Side-chain substitutions in a nanobody designed against a nodulation protein

The target was a nodulation protein from the Sinorhizobium/Ensifer group, with this sequence: MSLVRVGRARLAMALPQCRKQLLSVKSRELDDLFEAYALAAEALERFALEEPQQADLTAEYRDICAGIETEVLQLLGQRDGTVNGA

The starting nanobody, numbered sequentially rather than by an antibody scheme, was: EVQLVESGGGLVQPGGSLRLSCAASGFTETILSESWVRQAPGKGLEWIGRILVGGSTRYNPSLKSLVTISRDNSKNTLYLQMNSLRAEDTATYYCATLAIDPDGNTTDYWGQGTTVTVSS

The two are predicted to dock like this:
């Protein structure tokens, strides 16, 4: 299972308003963010579940995941016509 | 090889402004977060702020009005703009990058730092 595929699926669940666009878009920039999201989200889940005393790490990775979500939304908005024209 | 290279430090007069740069190269890992941290002589580390992979910034509330973090994506370079410099801003300034590999291992890379001296 590629990390790009995993990250795409996780983002589609986190951003349901963009689900159809996320599942069909083809972009190298987005593929890199999908991979980063897959890795960061899995780390966040580990920190949040394993150790309540890991509050600082949980907060850090939550912020990273939110940052990737924001960048994905920006790129989808910028590429709206380009993605549809592929 | 991973390298983080800070530049732009040096001697500056009080009241001046300075822009520090951090050029990142050699990464095969995914960069998640980039930060600026400083250490004044005889003091501990003071976090300045960071920019996340998605572009979101967060600052030390004590410094927010005095500094701005930005990134030039075309140069893969992080910047720290500092204004109204005072003697207490004399410090070694570091950039730090949190990276993650495909196996989920995280590494916190640090540059060697650039020294800023604010003196008349």
């Amino acid at each position: 299972m590629s990390l790009v595929r995993v990250g795409r699926a996780r983002l589609a669940m986190a951003l349901p308003q963009c689900r159809k666009q996320l599942l069909s878009v083809k972009s190298r920039e987005l593929d890199d963010l999908f991979e980063a999201y897959a890795l960061a989200a899995e780390a966040l889940e580990r920190f949040a579940l394993e150790e309540p005393q890991q509050a600082d790490l949980t907060a850090e990775y939550r912020d990273i995941c939110a940052g990737i979500e924001t960048e994905v939304l920006q790129l989808l908005g910028q590429r709206d016509g380009t993605v549809n024209g592929a | 090889e991973v390298q983080l290279v800070e530049s732009g430090g040096g001697l500056v007069q009080p009241g001046g402004s300075l822009r520090l740069s951090c050029a990142a190269s050699g990464f095969t890992e995914t960069i998640l977060s980039e930060s600026w941290v400083r250490q004044a002589p005889g003091k501990g580390l003071e976090w300045i702020g960071r920019i996340l992979v998605g572009g979101s910034t967060r600052y030390n509330p004590s410094l927010k009005s005095l500094v701005t973090i930005s990134r030039d994506n075309s140069k893969n370079t992080l910047y720290l703009q500092m204004n109204s410099l005072r003697a207490e801003d004399t410090a070694t300034y570091y950039c730090a990058t949190l990276a993650i590999d495909p196996d989920g291992n995280t590494t916190d890379y640090w540059g060697q730092g650039t020294t800023v001296t604010v003196s008349s």

All structures and binding effects described here were predicted by computation, and none is an experimental measurement.

The first variant carried S33->Y in the binder's CDR1, where serine had no lasting contact with the target. Predicted binding was greatly improved, and the variant became the running best. The tyrosine formed a hydrogen bond to target E60 and lay against target I64. In CDR2, binder L52 gained contact with target E71, and binder V53 with target L33 and A36. The larger side chain probably filled space beside I64 and helped the neighbouring loop settle.

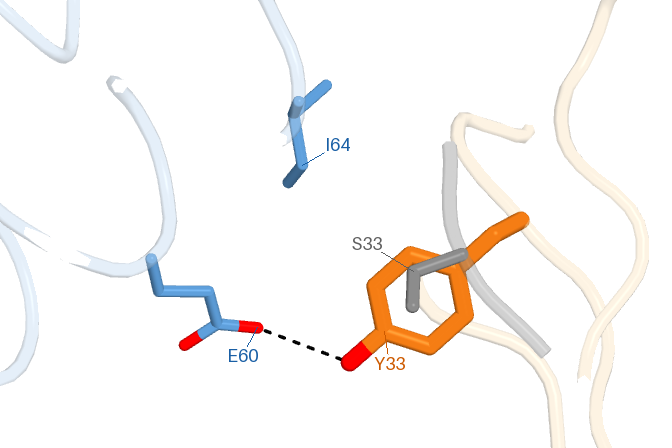
S33->Y is shown with target E60 and I64, with the old side chain in gray, the new one in orange and target residues in blue. The close-ups each come from a single predicted structure, whose polar contacts are dashed; the text follows the consensus of the predictions, so the two can differ.

In CDR3, T106->P replaced a threonine that only grazed target Y61. The modelled interaction got stronger, and the proline was carried forward. It made only glancing contact with target R46 and Y61, too little to explain the gain. Proline restricts the backbone, so it may have steadied the loop in a suitable shape.

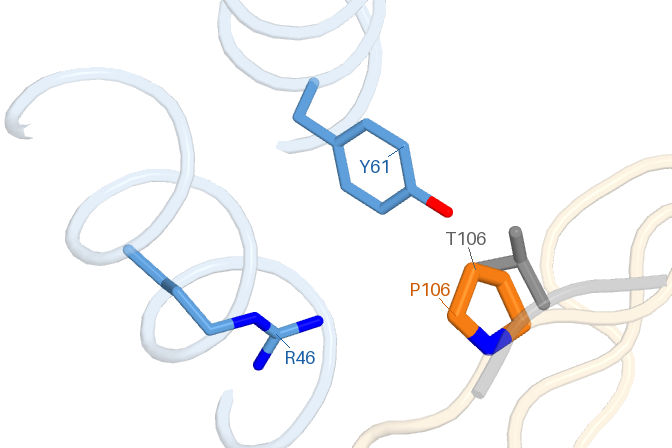
T106->P is shown with target R46 and Y61.

The substitution R50->K altered a CDR2 arginine that formed a salt bridge with target D63. Predicted affinity fell, and arginine stayed. Lysine scarcely reached D63. Binder L52 also lost target G67 and E71, while binder L32 moved from target A36 to I64. Positive charge alone was apparently insufficient, and the bridge may have needed the reach and broad guanidinium group of arginine.

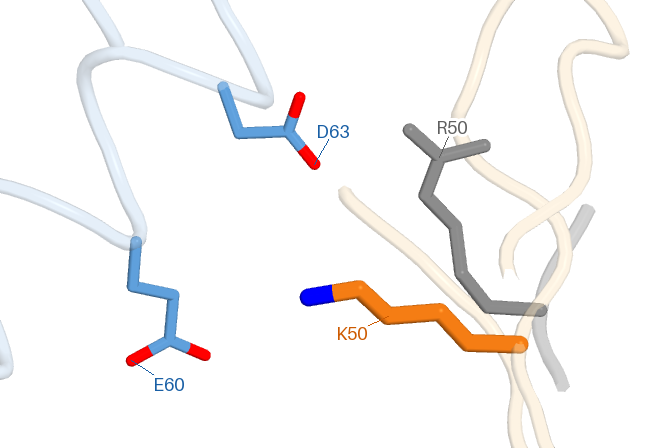
R50->K is shown with target E60 and D63.

Binder L52 rested against I64, G67, I68 and E71 along a target helix, and L52->I exchanged it for its isomer. This was computed to be highly unfavorable, so leucine was kept. The variant could not be placed reliably on the target, leaving its contacts unknown. Target G67 has no side chain and presumably leaves a shallow hollow in the helix, which isoleucine, branching closer to the backbone, may have fitted poorly.

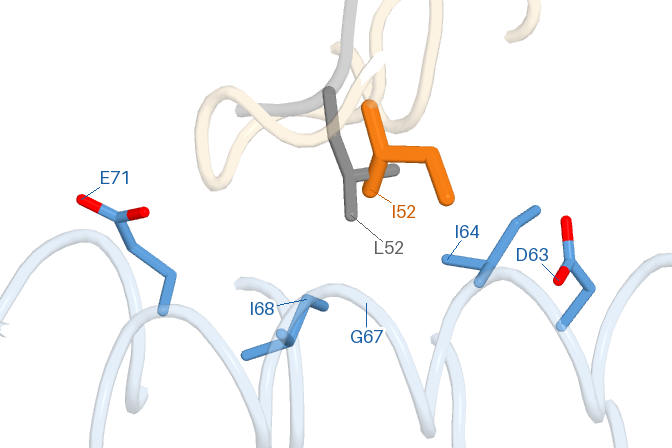
L52->I is shown with target D63, I64, G67, I68 and E71.

With L52->H, an imidazole ring replaced the same leucine over target G67 and its neighbours. Predicted binding was sharply reduced, and the running best stood. No dependable bound arrangement emerged. A flat, polar ring would plausibly be a poor partner for the aliphatic side chains of target I64 and I68.

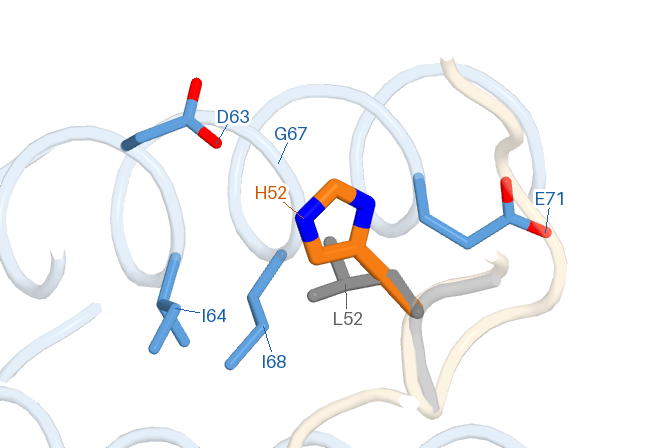
L52->H is shown with target D63, I64, G67, I68 and E71.

The next variant, Y33->S, restored the original serine with P106 now present, removing the tyrosine that bonded to target E60 and leaned on E60 and I64. The modelled interaction got weaker, and tyrosine was retained. Serine did touch I64 this time, but the hydrogen bond was gone and binder L52 lost target E71. This supported the idea that position 33 influenced how CDR2 sat.

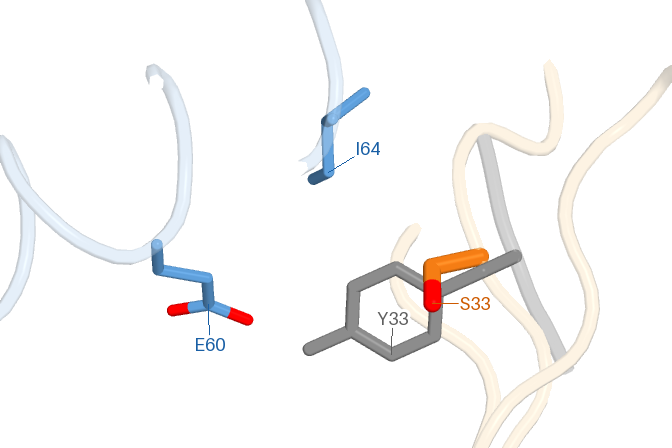
Y33->S is shown with target E60 and I64.

Y33->T put a small, branched side chain in place of that same tyrosine beside target E60 and I64. Predicted binding was essentially unchanged, and the running best kept Y33. Threonine touched I64 without bonding to E60, and no contacts were lost elsewhere. The hydrogen bond therefore seemed dispensable. Since threonine differs from serine by a methyl group, some nonpolar bulk against I64 was the likelier requirement.

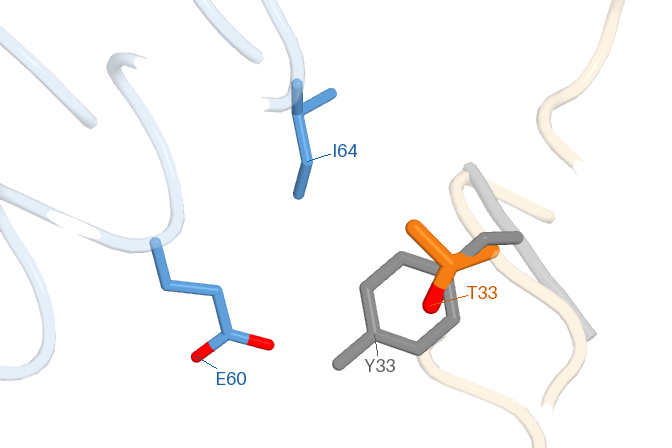
Y33->T is shown with target E60 and I64.

In CDR3, I100->F enlarged a residue that lay against target L39. The substitution was predicted to destabilize the complex and was dropped. Phenylalanine still met L39, but other contacts shifted: binder L32 left target A36 for I64, binder T30 reached target E35, and binder V53 reached target D32. The ring may have nudged the binder out of position without gaining a partner of its own.

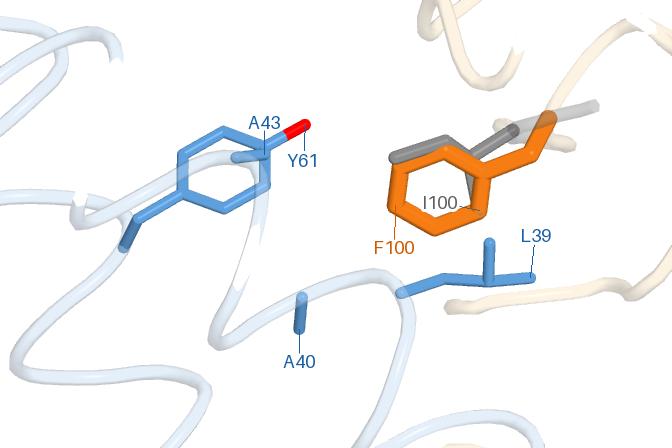
I100->F is shown with target L39, A40, A43 and Y61.

G54->N added a side chain to a CDR2 glycine whose backbone formed a hydrogen bond with target E71. Predicted affinity fell steeply, and glycine remained. The modelled complex was too uncertain to yield contacts. The loop may have needed a backbone turn that glycine adopts most easily, or had little room for a side chain.

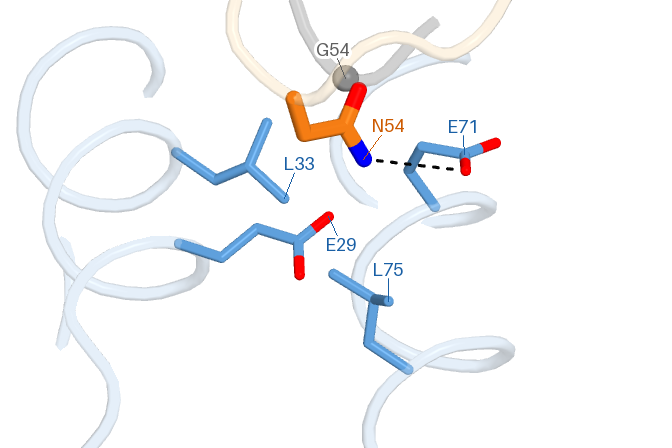
G54->N is shown with target E29, L33, E71 and L75.

Another variant, L52->Y, placed a phenol ring where leucine had met target I64, G67, I68 and E71. The modelled interaction got much weaker, and the substitution was discarded. There was no trustworthy placement to inspect, but a long, rigid side chain could have held CDR2 away from the helix.

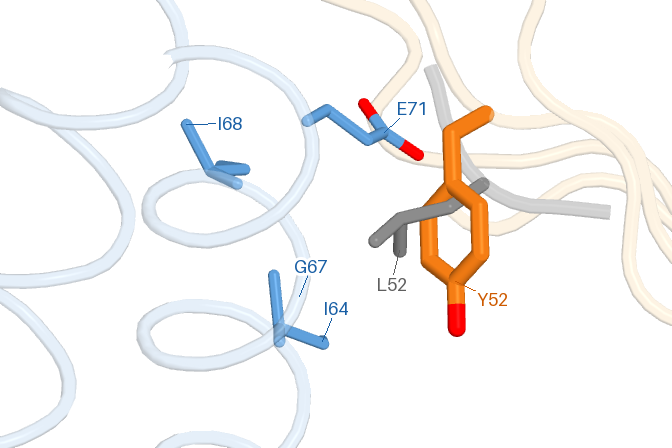
L52->Y is shown with target I64, G67, I68 and E71.

Two substitutions came together in T30->V/R58->K. In CDR1, T30 had touched target A36 and L39, and in CDR2, R58 had formed a salt bridge with target D63. Predicted affinity rose, and both entered the running best. Valine kept the threonine's contacts and added target E35, while lysine preserved the bridge. Replacing a hydroxyl with a methyl may have suited the nonpolar patch at A36 and L39, but neither substitution was tried alone, so the gain could not be assigned to either.

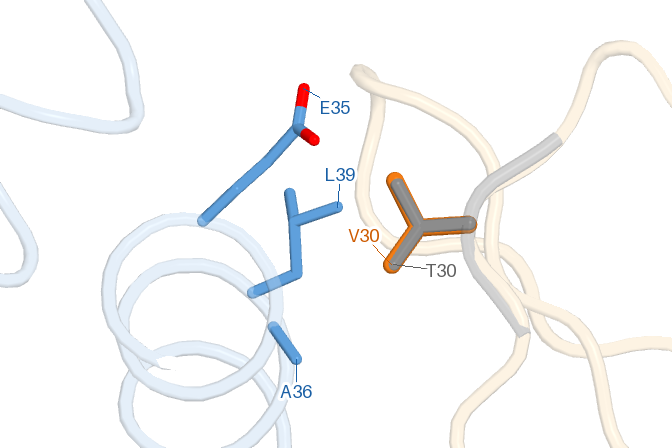
T30->V is shown with target E35, A36 and L39.

V30->L then lengthened the new valine, which sat against target E35, A36 and L39. The change was computed to be unfavorable, and valine stayed. Leucine reached the same residues, but binder L32 lost contact with target A40. The added length probably disturbed the seating of this CDR1 neighbour.

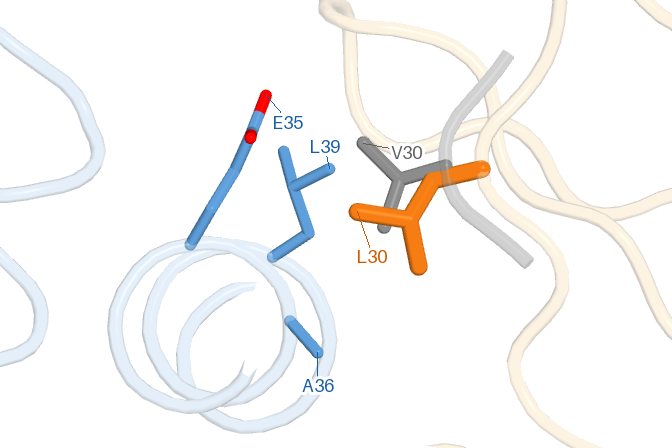
V30->L is shown with target E35, A36 and L39.

Binder L32 itself spanned target A36, A40 and Y61, and L32->V shortened it. Predicted binding was greatly reduced, so leucine was retained. Valine lost those partners and touched target I64 instead, while binder V53 picked up target D32. Leucine's length seemed necessary to reach the small alanines on one helical segment together with the tyrosine on the other.

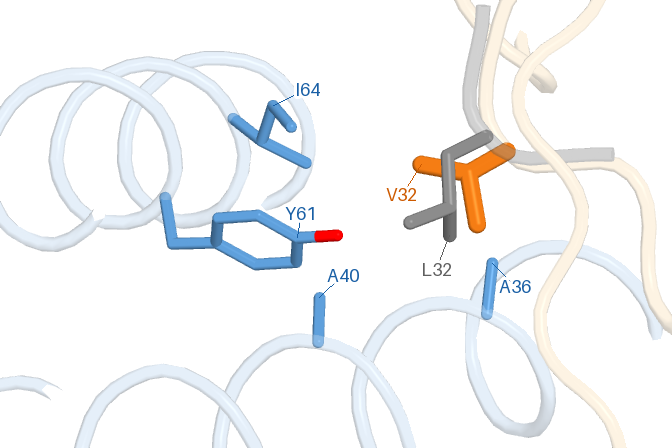
L32->V is shown with target A36, A40, Y61 and I64.

In the running best, binder L52 now lay mainly against target G67 and E71, and L52->S made it small and polar. This was predicted to destabilize the complex severely and was not adopted. No reliable binding geometry was found. Serine presumably lacked the nonpolar surface to cover the helix at G67.

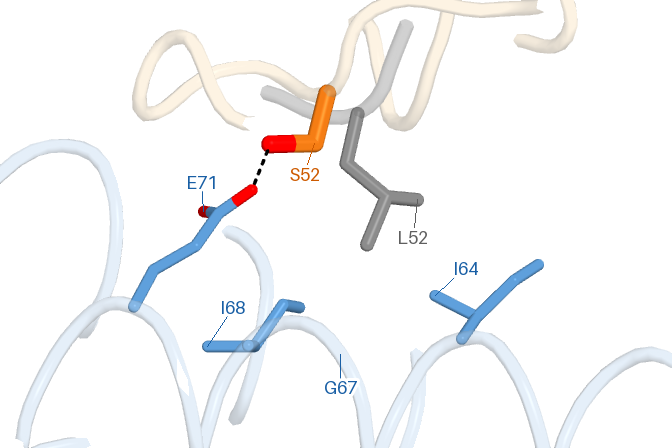
L52->S is shown with target I64, G67, I68 and E71.

G54->R introduced a long, positive side chain at the glycine whose backbone bonded to target E71. The modelled interaction became far weaker, and glycine was kept. Arginine preserved the backbone bond and touched target E29, L33 and E71, but binder V53 lost target A36 and I68 and moved to target D32. The new contacts apparently could not repay the loss of that nonpolar packing. Together with the asparagine result, this suggested that a side chain here disrupted the fit of the loop.

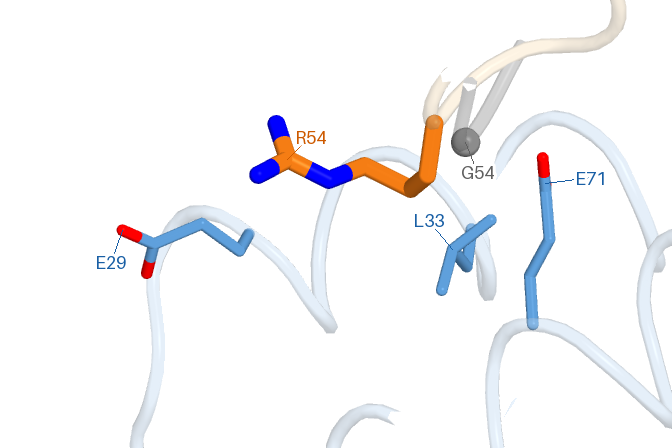
G54->R is shown with target E29, L33 and E71.

R50->L removed the charge from the binder arginine paired with target D63. Predicted affinity fell, leaving the running best as it was. Leucine found no stable partner on the target, and the bridge from binder K58 to D63 disappeared too. Arginine may thus have both bound the aspartate and helped position it for the second bridge.

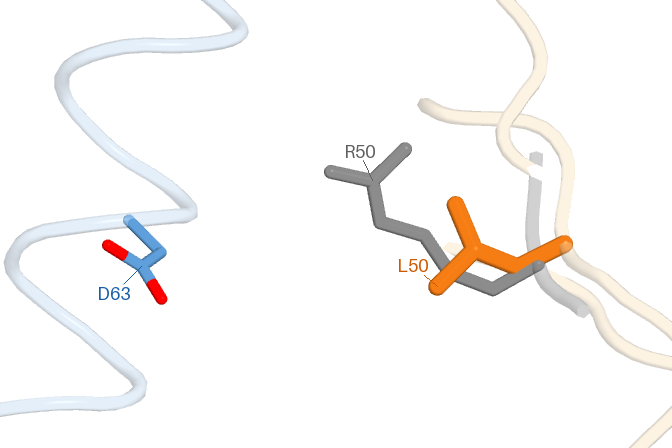
R50->L is shown with target D63.

L52->R put a flexible, charged residue in place of the leucine against target G67 and E71. The substitution was computed to be strongly unfavorable, and leucine remained. Although E71 offered an opposite charge, no credible bound structure resulted. As with the other replacements here, the likeliest reading was that the site depended on the particular size, shape and nonpolar character of leucine.

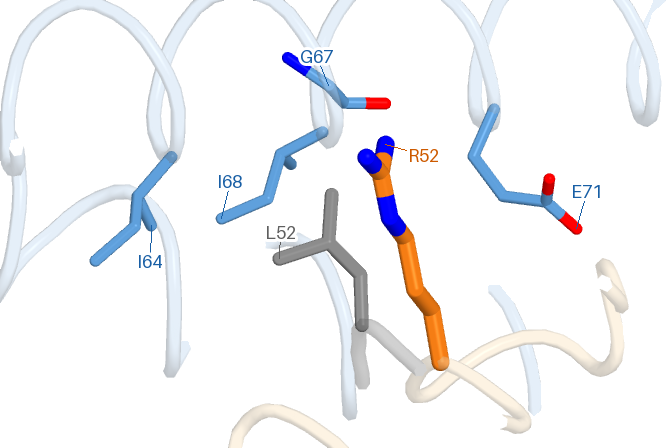
L52->R is shown with target I64, G67, I68 and E71.

The best design overall carried T30->V/S33->Y/R58->K/T106->P. Its predicted binding was greatly improved over the start, and its interface was modelled with confidence. Its sequence was: EVQLVESGGGLVQPGGSLRLSCAASGFTEVILYESWVRQAPGKGLEWIGRILVGGSTKYNPSLKSLVTISRDNSKNTLYLQMNSLRAEDTATYYCATLAIDPDGNPTDYWGQGTTVTVSS

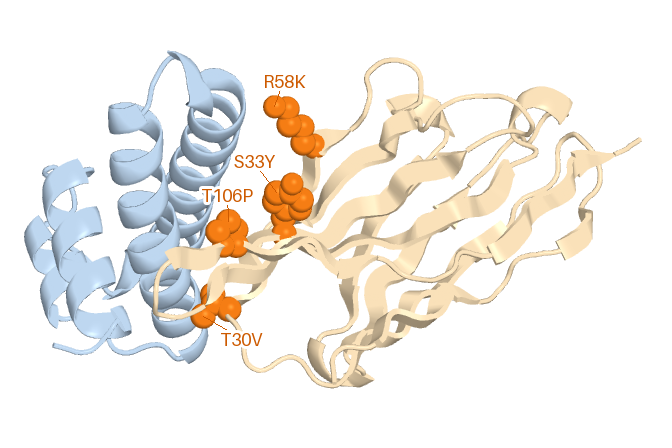
The whole final complex is shown with the target in pale blue, the binder in pale orange and the side chains that differ from the start as orange spheres.

Taken together, the predictions favored closely sized nonpolar side chains against the target's helices. In CDR1, these were valine rather than leucine at position 30, over target E35, A36 and L39, and leucine rather than valine at position 32, across target A36, A40 and Y61. Position 33 did better with tyrosine or threonine than with serine beside target I64. In CDR3, the predictions favored proline at 106 and isoleucine over phenylalanine at 100, against target L39, while the backbone of binder G104 bonded to target R46.

CDR2 was the least tolerant region. The predictions favored leucine at 52 over target G67 and glycine at 54, in a loop where V53 lay against target A36 and I68, and G54, G55 and S56 formed hydrogen bonds to target E71. Target D63 was best met by arginine at 50, with a second bridge from position 58 that either lysine or arginine could form. The changes most to avoid were replacing binder L52, adding a side chain at G54 and shortening L32, followed by replacing R50 or adding bulk at positions 30 and 100.